Mutations of a helical minibinder against an ABM domain-containing protein

A glutamate stands out in the binding site of this ABM domain-containing protein from Spirochaetota, as the only site residue in a loop rather than a helix. The binder is an 81-residue minibinder. All structures and binding outcomes here are computed, with no experimental measurement behind them.

Target sequence: MYVIIVDIIVKDGFEDRYRDAVMIHARTCLSLEESCLRFDVLQAPGDARRFTLCEAYPDEATFMNVHRKTAHFERYLETTTAWVQSKDARTFTRLYPED

Starting binder: NSKEIFEGLSSEEKKEFREILEEIKNILSEKLNELRARIKELRREGLKSGEAREELREAKEEVQELEEIYVVVFNMIYDLQ

Here is the predicted structure of the unmutated complex.
């Protein structure tokens, strides 16, 4: 299983609208993509600008060629990119729990 | 471009339009939640018939269409602030 953790800091004043946009995006991914196995949206309890997304897909090819090619992913990026101060993505093979 | 249209509105007109857009957003959100719940139910049931598979396809298409509209409405509310 291919796991992606995205740490995001939004620009001041965009916290609520980013939260709303990414919540819609997560729900859409889970509904439309059979291969979107997990999409957690986390917000740091002491910093409203800081979000962490935890996503899971069967493999990297599915993430790159299916998830990143969806109309809703493109719409999410178009909507939110200007609100983001920094973004850091880390990728993992999940060792446990097993597939 | 919606921002340019809104620049000609009075404060009261903006408030009224924002309230209408918020209501539309809430209606879309409720319908999207219903469709998403139905999609989850269809998958849990195993998609055992052609009718179930067709219903899933139709529900997913409707989610895609309504999500696009929802994002437009969401952005318009932002442009009115």
């Amino acid at each position: 299983m291919y796991v992606i953790i995205v740490d995001i800091i939004v620009k001041d004043g965009f916290e609520d609208r980013y939260r709303d946009a990414v919540m819609i995006h997560a729900r859409t991914c889970l509904s439309l993509e059979e291969s979107c196995l997990r999409f957690d949206v986390l917000q740091a309890p002491g910093d409203a600008r800081r979000f962490t997304l935890c996503e899971a897909y069967p493999d990297e090819a599915t993430f790159m060629n299916v998830h990143r090619k969806t109309a809703h992913f493109e719409r999410y990026l178009e909507t939110t990119t200007a609100w983001v101060q920094s973004k850091d993505a880390r990728t993992f093979t999940r060792l446990y729990p097993e597939d | 471009n919606s921002k340019e249209i809104f620049e000609g509105l009075s404060s009261e007109e903006k408030k009224e339009f924002r309230e209408i857009l918020e209501e539309i957003k809430n209606i879309l959100s409720e319908k999207l939640n219903e469709l998403r719940a139905r999609i989850k139910e269809l998958r849990r049931e195993g998609l055992k018939s052609g009718e179930a598979r067709e219903e899933l396809r139709e529900a997913k298409e409707e989610v895609q269409e309504l999500e696009e509209i929802y994002v437009v409405v969401f952005n318009m509310i932002y442009d009115l602030q």

That glutamate, target E34, initially forms salt bridges with R43 on binder helix 2 and K60 on helix 3. Binder R36 lies close to the like-charged target R27, E67 pairs with target R75, and F74 covers target R17, D20, A21 and W83. Each variant is built from and compared with the reference, the best design up to that point. Mutations always refer to the binder.

Variant R43Q gives a large loss of predicted affinity. The arginine pairs with target E34 and hydrogen bonds to the backbone of target L30 and S31. With the shorter, neutral glutamine, no reliable complex is modelled, suggesting that reach, charge or both matter here.

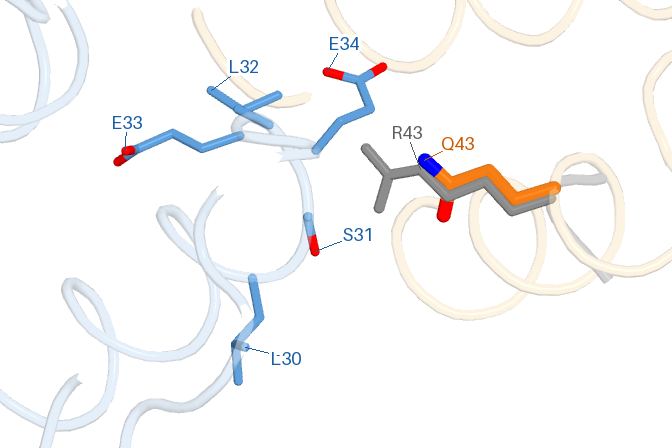
R43Q laid onto the earlier pose near target L30, S31 and E34, with the old side chain gray, the new one orange and target residues blue. Throughout, dashed lines are the polar contacts of just the one model drawn; only those that persist from model to model count as bonds in the text.

With mutant E67D, predicted target binding is enhanced. The shorter acid on helix 3 keeps the salt bridge to target R75, leaves I24 and adds a hydrogen bond to T28. Aspartate may fit the space between T28 and R75 better, although binder R36 and F74 lose some packing. E67D enters the reference.

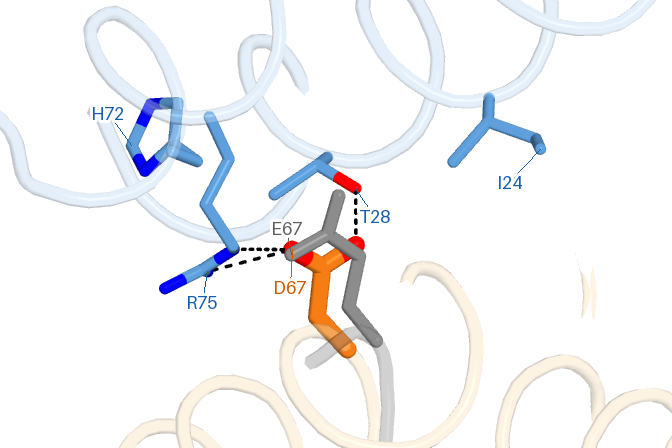
E67D with target I24, T28, H72 and R75.

If K60M + E68Y is introduced, the predicted result is severely impaired binding. Binder K60 lies against target L32 and pairs with E34, while E68 rests against target R75. Both charges disappear and the binder cannot be placed with confidence, but neither mutation can be singled out.

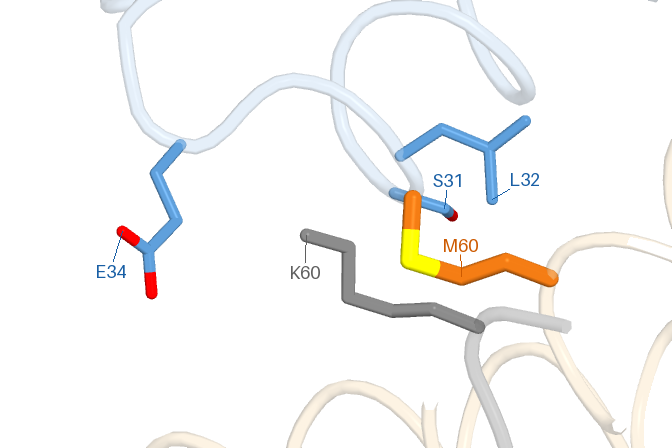
K60M with target S31, L32 and E34.

Variant R43N + K60F shows a large drop in computed affinity, again without a dependable binding mode. Neither asparagine nor phenylalanine can form a salt bridge, so target E34 loses its positive partners on both helices, a plausible cause.

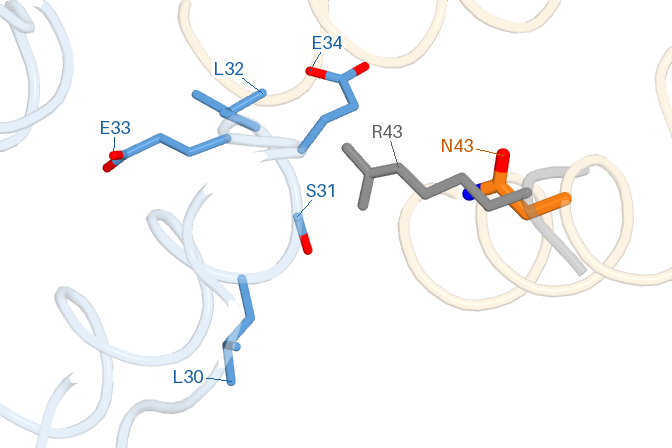
R43N laid onto the earlier pose near target L30, S31 and E34.

For mutant L56G + Y78E, modelled binding is greatly diminished, and the docking is uncertain. Binder L56 only grazes target E34, whereas Y78 contacts target R17 and hydrogen bonds to D20. Glycine may destabilize helix 3, and glutamate replaces a ring with a charge that D20 could repel.

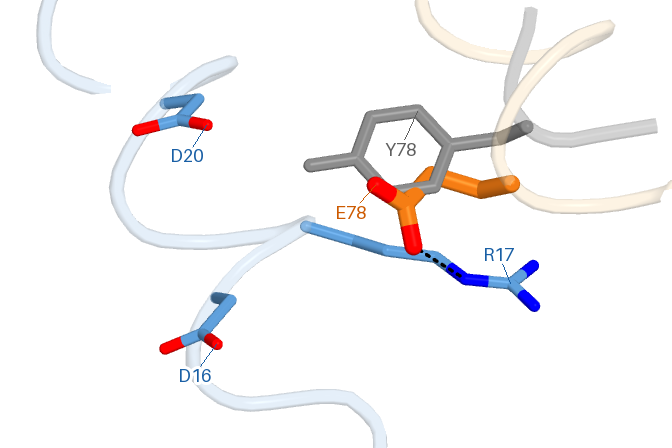
Y78E with target D16, R17 and D20.

If R36F + Q64E is introduced, binding is predicted to improve. On helix 2, phenylalanine removes the like charge beside target R27 and spreads across R27, T28 and S31. On helix 3, E64 keeps the glutamine's contact with target L32 and adds a salt bridge to R75. Binder L32, N33 and I39 also gain contacts, while R43, F74 and Y78 lose some. Either mutation could account for the gain, and both are carried forward.

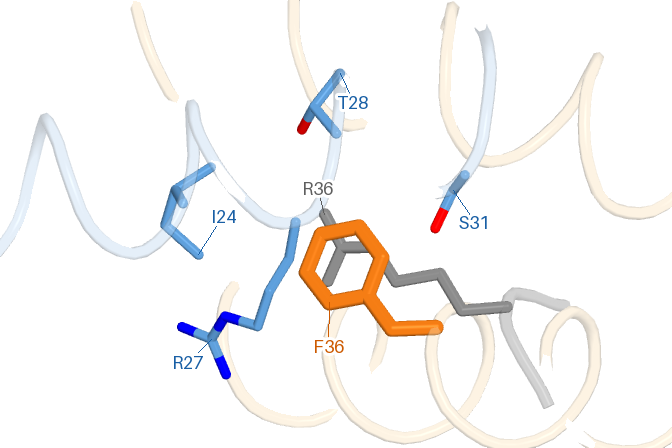
R36F with target I24, R27, T28 and S31.

Variant D67T + V71Q loses predicted affinity. Threonine still touches target T28 but no longer hydrogen bonds to it, and the salt bridge to R75 becomes a hydrogen bond. Q71 stays against target R75 and adds a hydrogen bond to T79, which perhaps cannot make up for the lost charge pair.

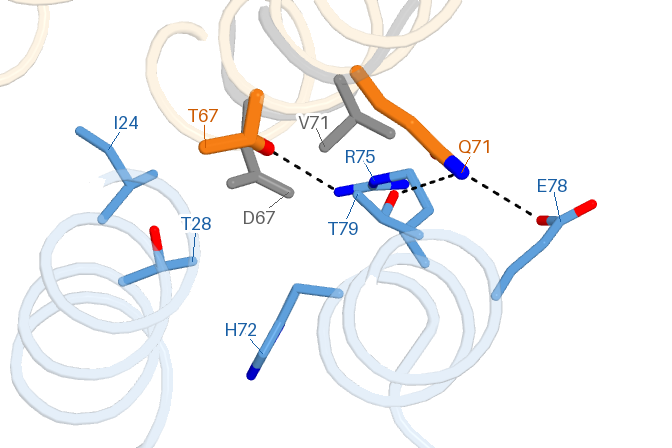
D67T + V71Q with target T28, R75 and T79.

In mutant F36Q + E64M, computed binding is sharply reduced. Glutamine hydrogen bonds to target R27 but leaves T28, and methionine keeps contact with target L32 without the salt bridge to R75. Binder L32 also parts from target I24. Lost nonpolar packing is a possible cause, though the mutations are not separated.

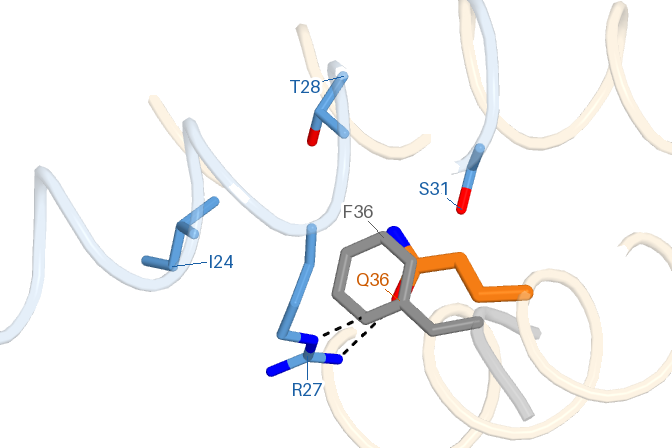
F36Q with target I24, R27, T28 and S31.

If N33D is introduced, the prediction is essentially no change in binding. The hydrogen bond from this helix 2 position to target R27 becomes a salt bridge. The cost of stripping water from the charges may cancel the added attraction. The reference keeps N33.

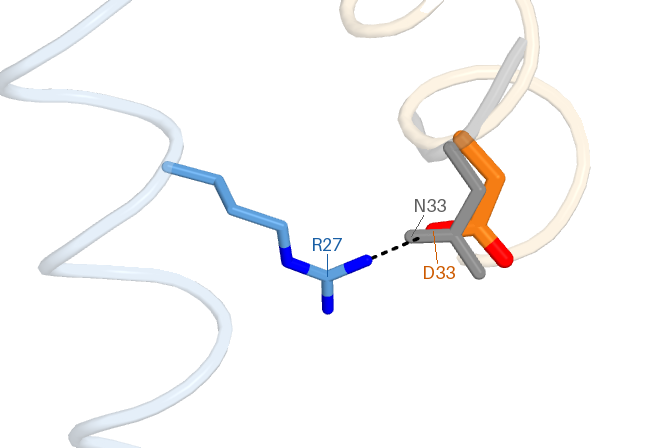
N33D with target R27.

Variant V71S + F74A gains predicted affinity. Serine contacts target R75 as valine does. Alanine gives up the ring's contacts with target R17, D20, A21 and W83 and only brushes T79. Meanwhile binder Y78 trades target R17 for A82 and W83, F36 trades S31 for I24, and D67 loses its hydrogen bond to T28. Less bulk may let the helices settle more favorably, but neither mutation is tested alone. Both join the reference.

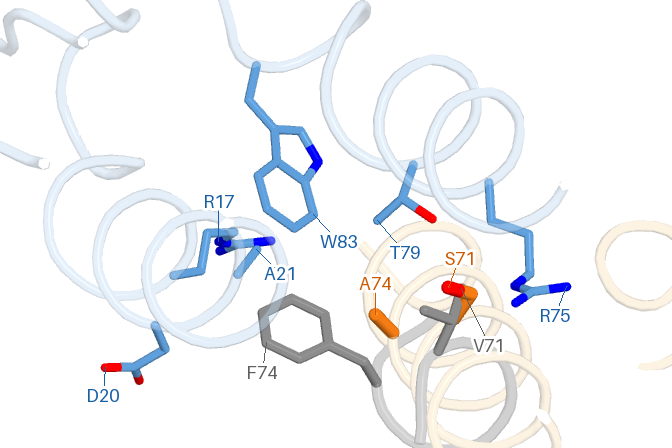
V71S + F74A with target R17, D20, A21, R75, T79 and W83.

With mutant R43G + K60Q, predicted binding is diminished. Glycine makes no lasting contact with the target, and glutamine stays against target L32 and hydrogen bonds to the S31 backbone. A complex still forms in the model, but target E34 is left without its salt bridges, which probably explains the decline.

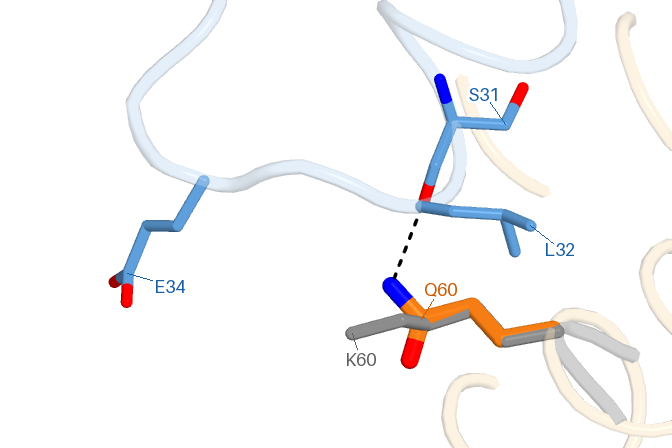
K60Q with target S31, L32 and E34.

If F36L + E68M is introduced, a large impairment of binding is expected. Where phenylalanine spans target I24, R27 and T28, leucine reaches only R27. M68 touches target R75 as the glutamate does, so the visible loss is at position 36, although removing a negative charge near R75 may contribute.

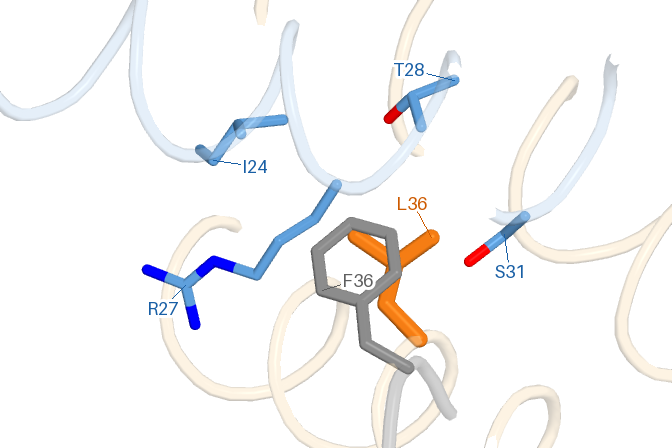
F36L with target I24, R27, T28 and S31.

Variant R43H + D67I has lower modelled affinity. Histidine makes only marginal contact with target S31 and E34, and isoleucine exchanges T28 and R75 for target I24 and H72. A new salt bridge from binder K25 to target D20 apparently does not offset the lost pairings with E34 and R75.

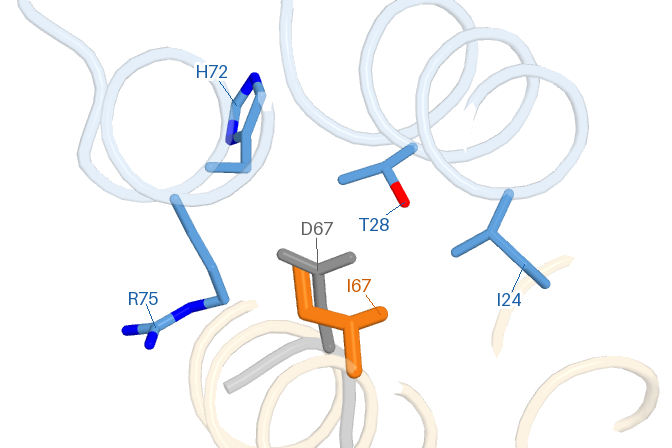
D67I with target I24, T28, H72 and R75.

For mutant E64K + S71D, computed binding is roughly preserved. Lysine keeps contact with target L32 but loses the salt bridge to R75. Aspartate lies against target R75 and hydrogen bonds to T79, while binder K25 pairs with target D20 and D67 regains its hydrogen bond to T28. These gains may balance the loss, so the E64 salt bridge appears dispensable in this setting. The reference is unchanged.

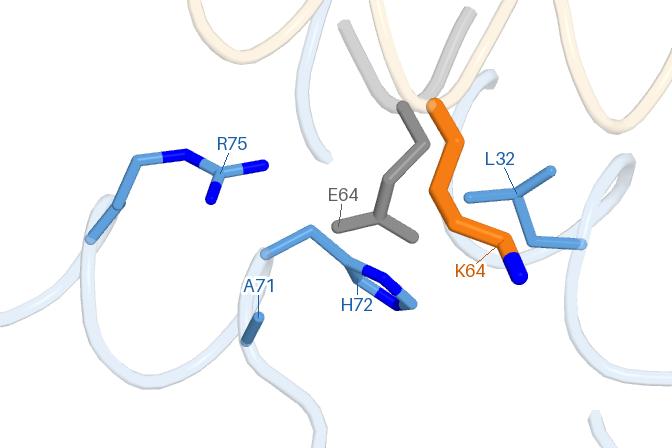
E64K with target L32, A71, H72 and R75.

If F36M + R43Y is introduced, predicted binding is impaired. The binder shifts, and methionine contacts target R27, L30 and S31 while leaving I24 and T28. Tyrosine retains a hydrogen bond to the target S31 backbone and touches E34, but has no charge to pair with it. Either change could be responsible.

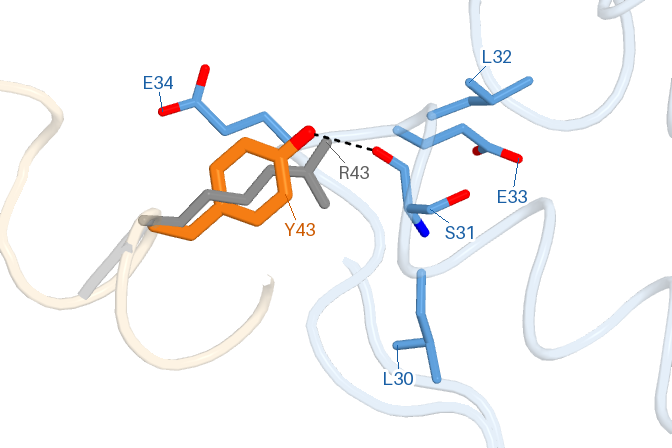
R43Y near target L30, S31 and E34, with the old binder laid onto the new pose.

Variant F36H suffers a large loss of predicted affinity. Histidine hydrogen bonds to target R27 and S31 but abandons I24 and T28. Binder L32 also leaves target I24, and Y78 leaves A82 and W83. This single mutation suggests that a smaller, polar ring cannot replace the broad nonpolar face of phenylalanine.

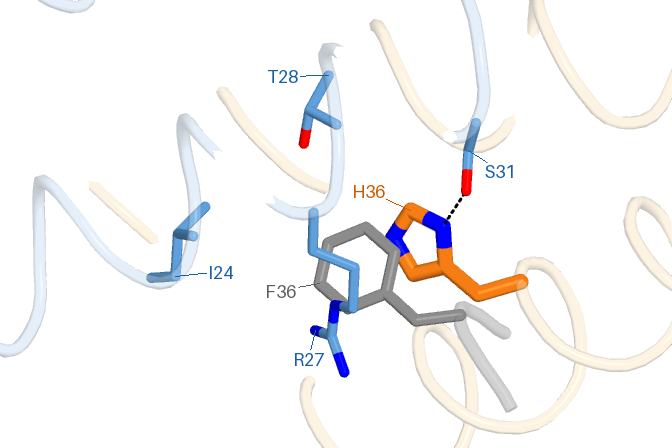
F36H with target I24, R27, T28 and S31.

In mutant F36L + E68D, modelled binding is greatly weakened. Leucine again contacts only target R27, while D68 keeps both the negative charge and the contact with target R75. The poor result with either partner mutation points toward F36L, although leucine is never tested alone.

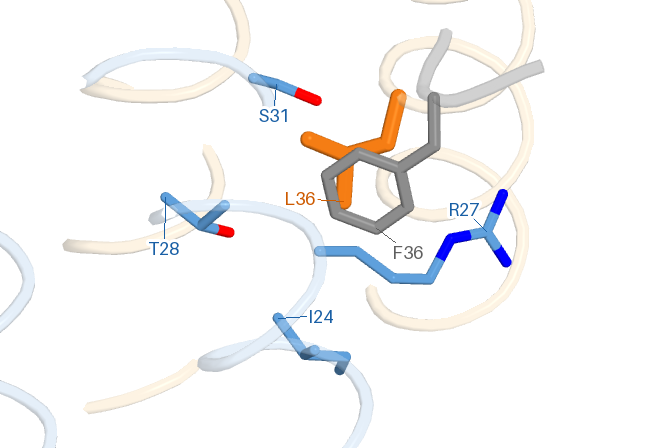
F36L with target I24, R27, T28 and S31.

If I39Y is introduced, the computed verdict is a severe impairment of binding. The isoleucine on helix 2 sits against target S31, and with tyrosine no trustworthy complex emerges. The larger side chain may not fit, but there are no new contacts to confirm this.

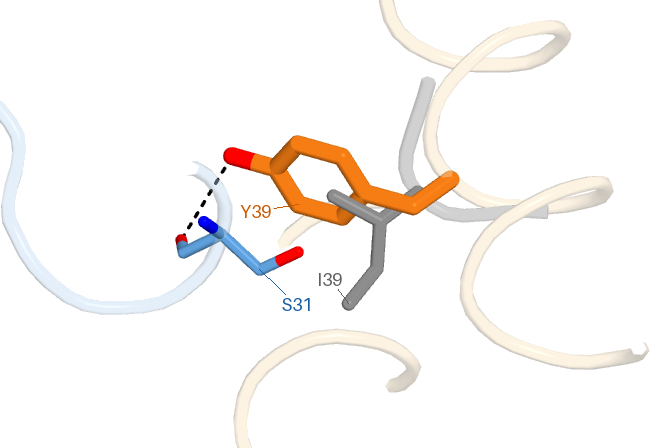
I39Y with target S31.

Variant K60F shows a large loss of predicted affinity. Phenylalanine keeps the contact with target L32 but not the salt bridge to E34, and binder F36 slips from target I24 to S31. Nonpolar contact alone seems insufficient here, consistent with the decline in every variant lacking K60.

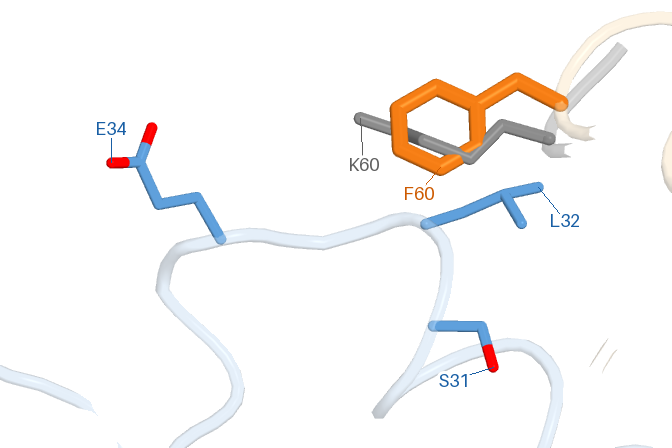
K60F with target S31, L32 and E34.

The best design overall is the last reference, R36F + Q64E + E67D + V71S + F74A. Its predicted binding is far better than that of the starting binder, and its interface is modelled with confidence.

Final binder: NSKEIFEGLSSEEKKEFREILEEIKNILSEKLNELFARIKELRREGLKSGEAREELREAKEEVEELDEIYSVVANMIYDLQ

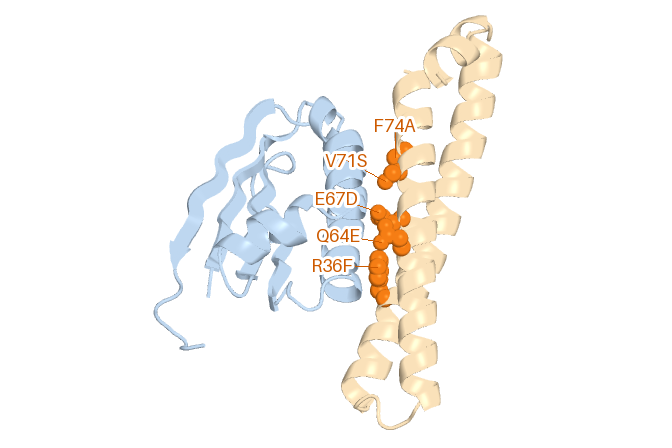
The final complex, with the target pale blue, the binder pale orange and side chains that differ from the start as orange spheres.

The predictions favor long, positive side chains facing target E34: binder R43, which also engages the backbone of target L30 and S31, and K60, which also lies against target L32. They favor a large nonpolar ring at binder position 36 over target I24, R27 and T28, with the compact I39 against target S31. Near target T28 and R75 they favor a short acid at position 67, while the charges at positions 33 and 64 appear more negotiable. Small residues at 71 and 74 are favored as a pair, accompanying Y78 against target F14, A82 and W83.

The changes to avoid, according to these models, are neutral residues at binder positions 43 and 60, polar or aliphatic replacements for F36, and tyrosine at 39. Removing the acid at 67 also looks unfavorable, although it is only tested alongside other mutations. Added hydrogen bonds generally do not restore predicted binding when the phenylalanine packing or the salt bridges to target E34 are lost.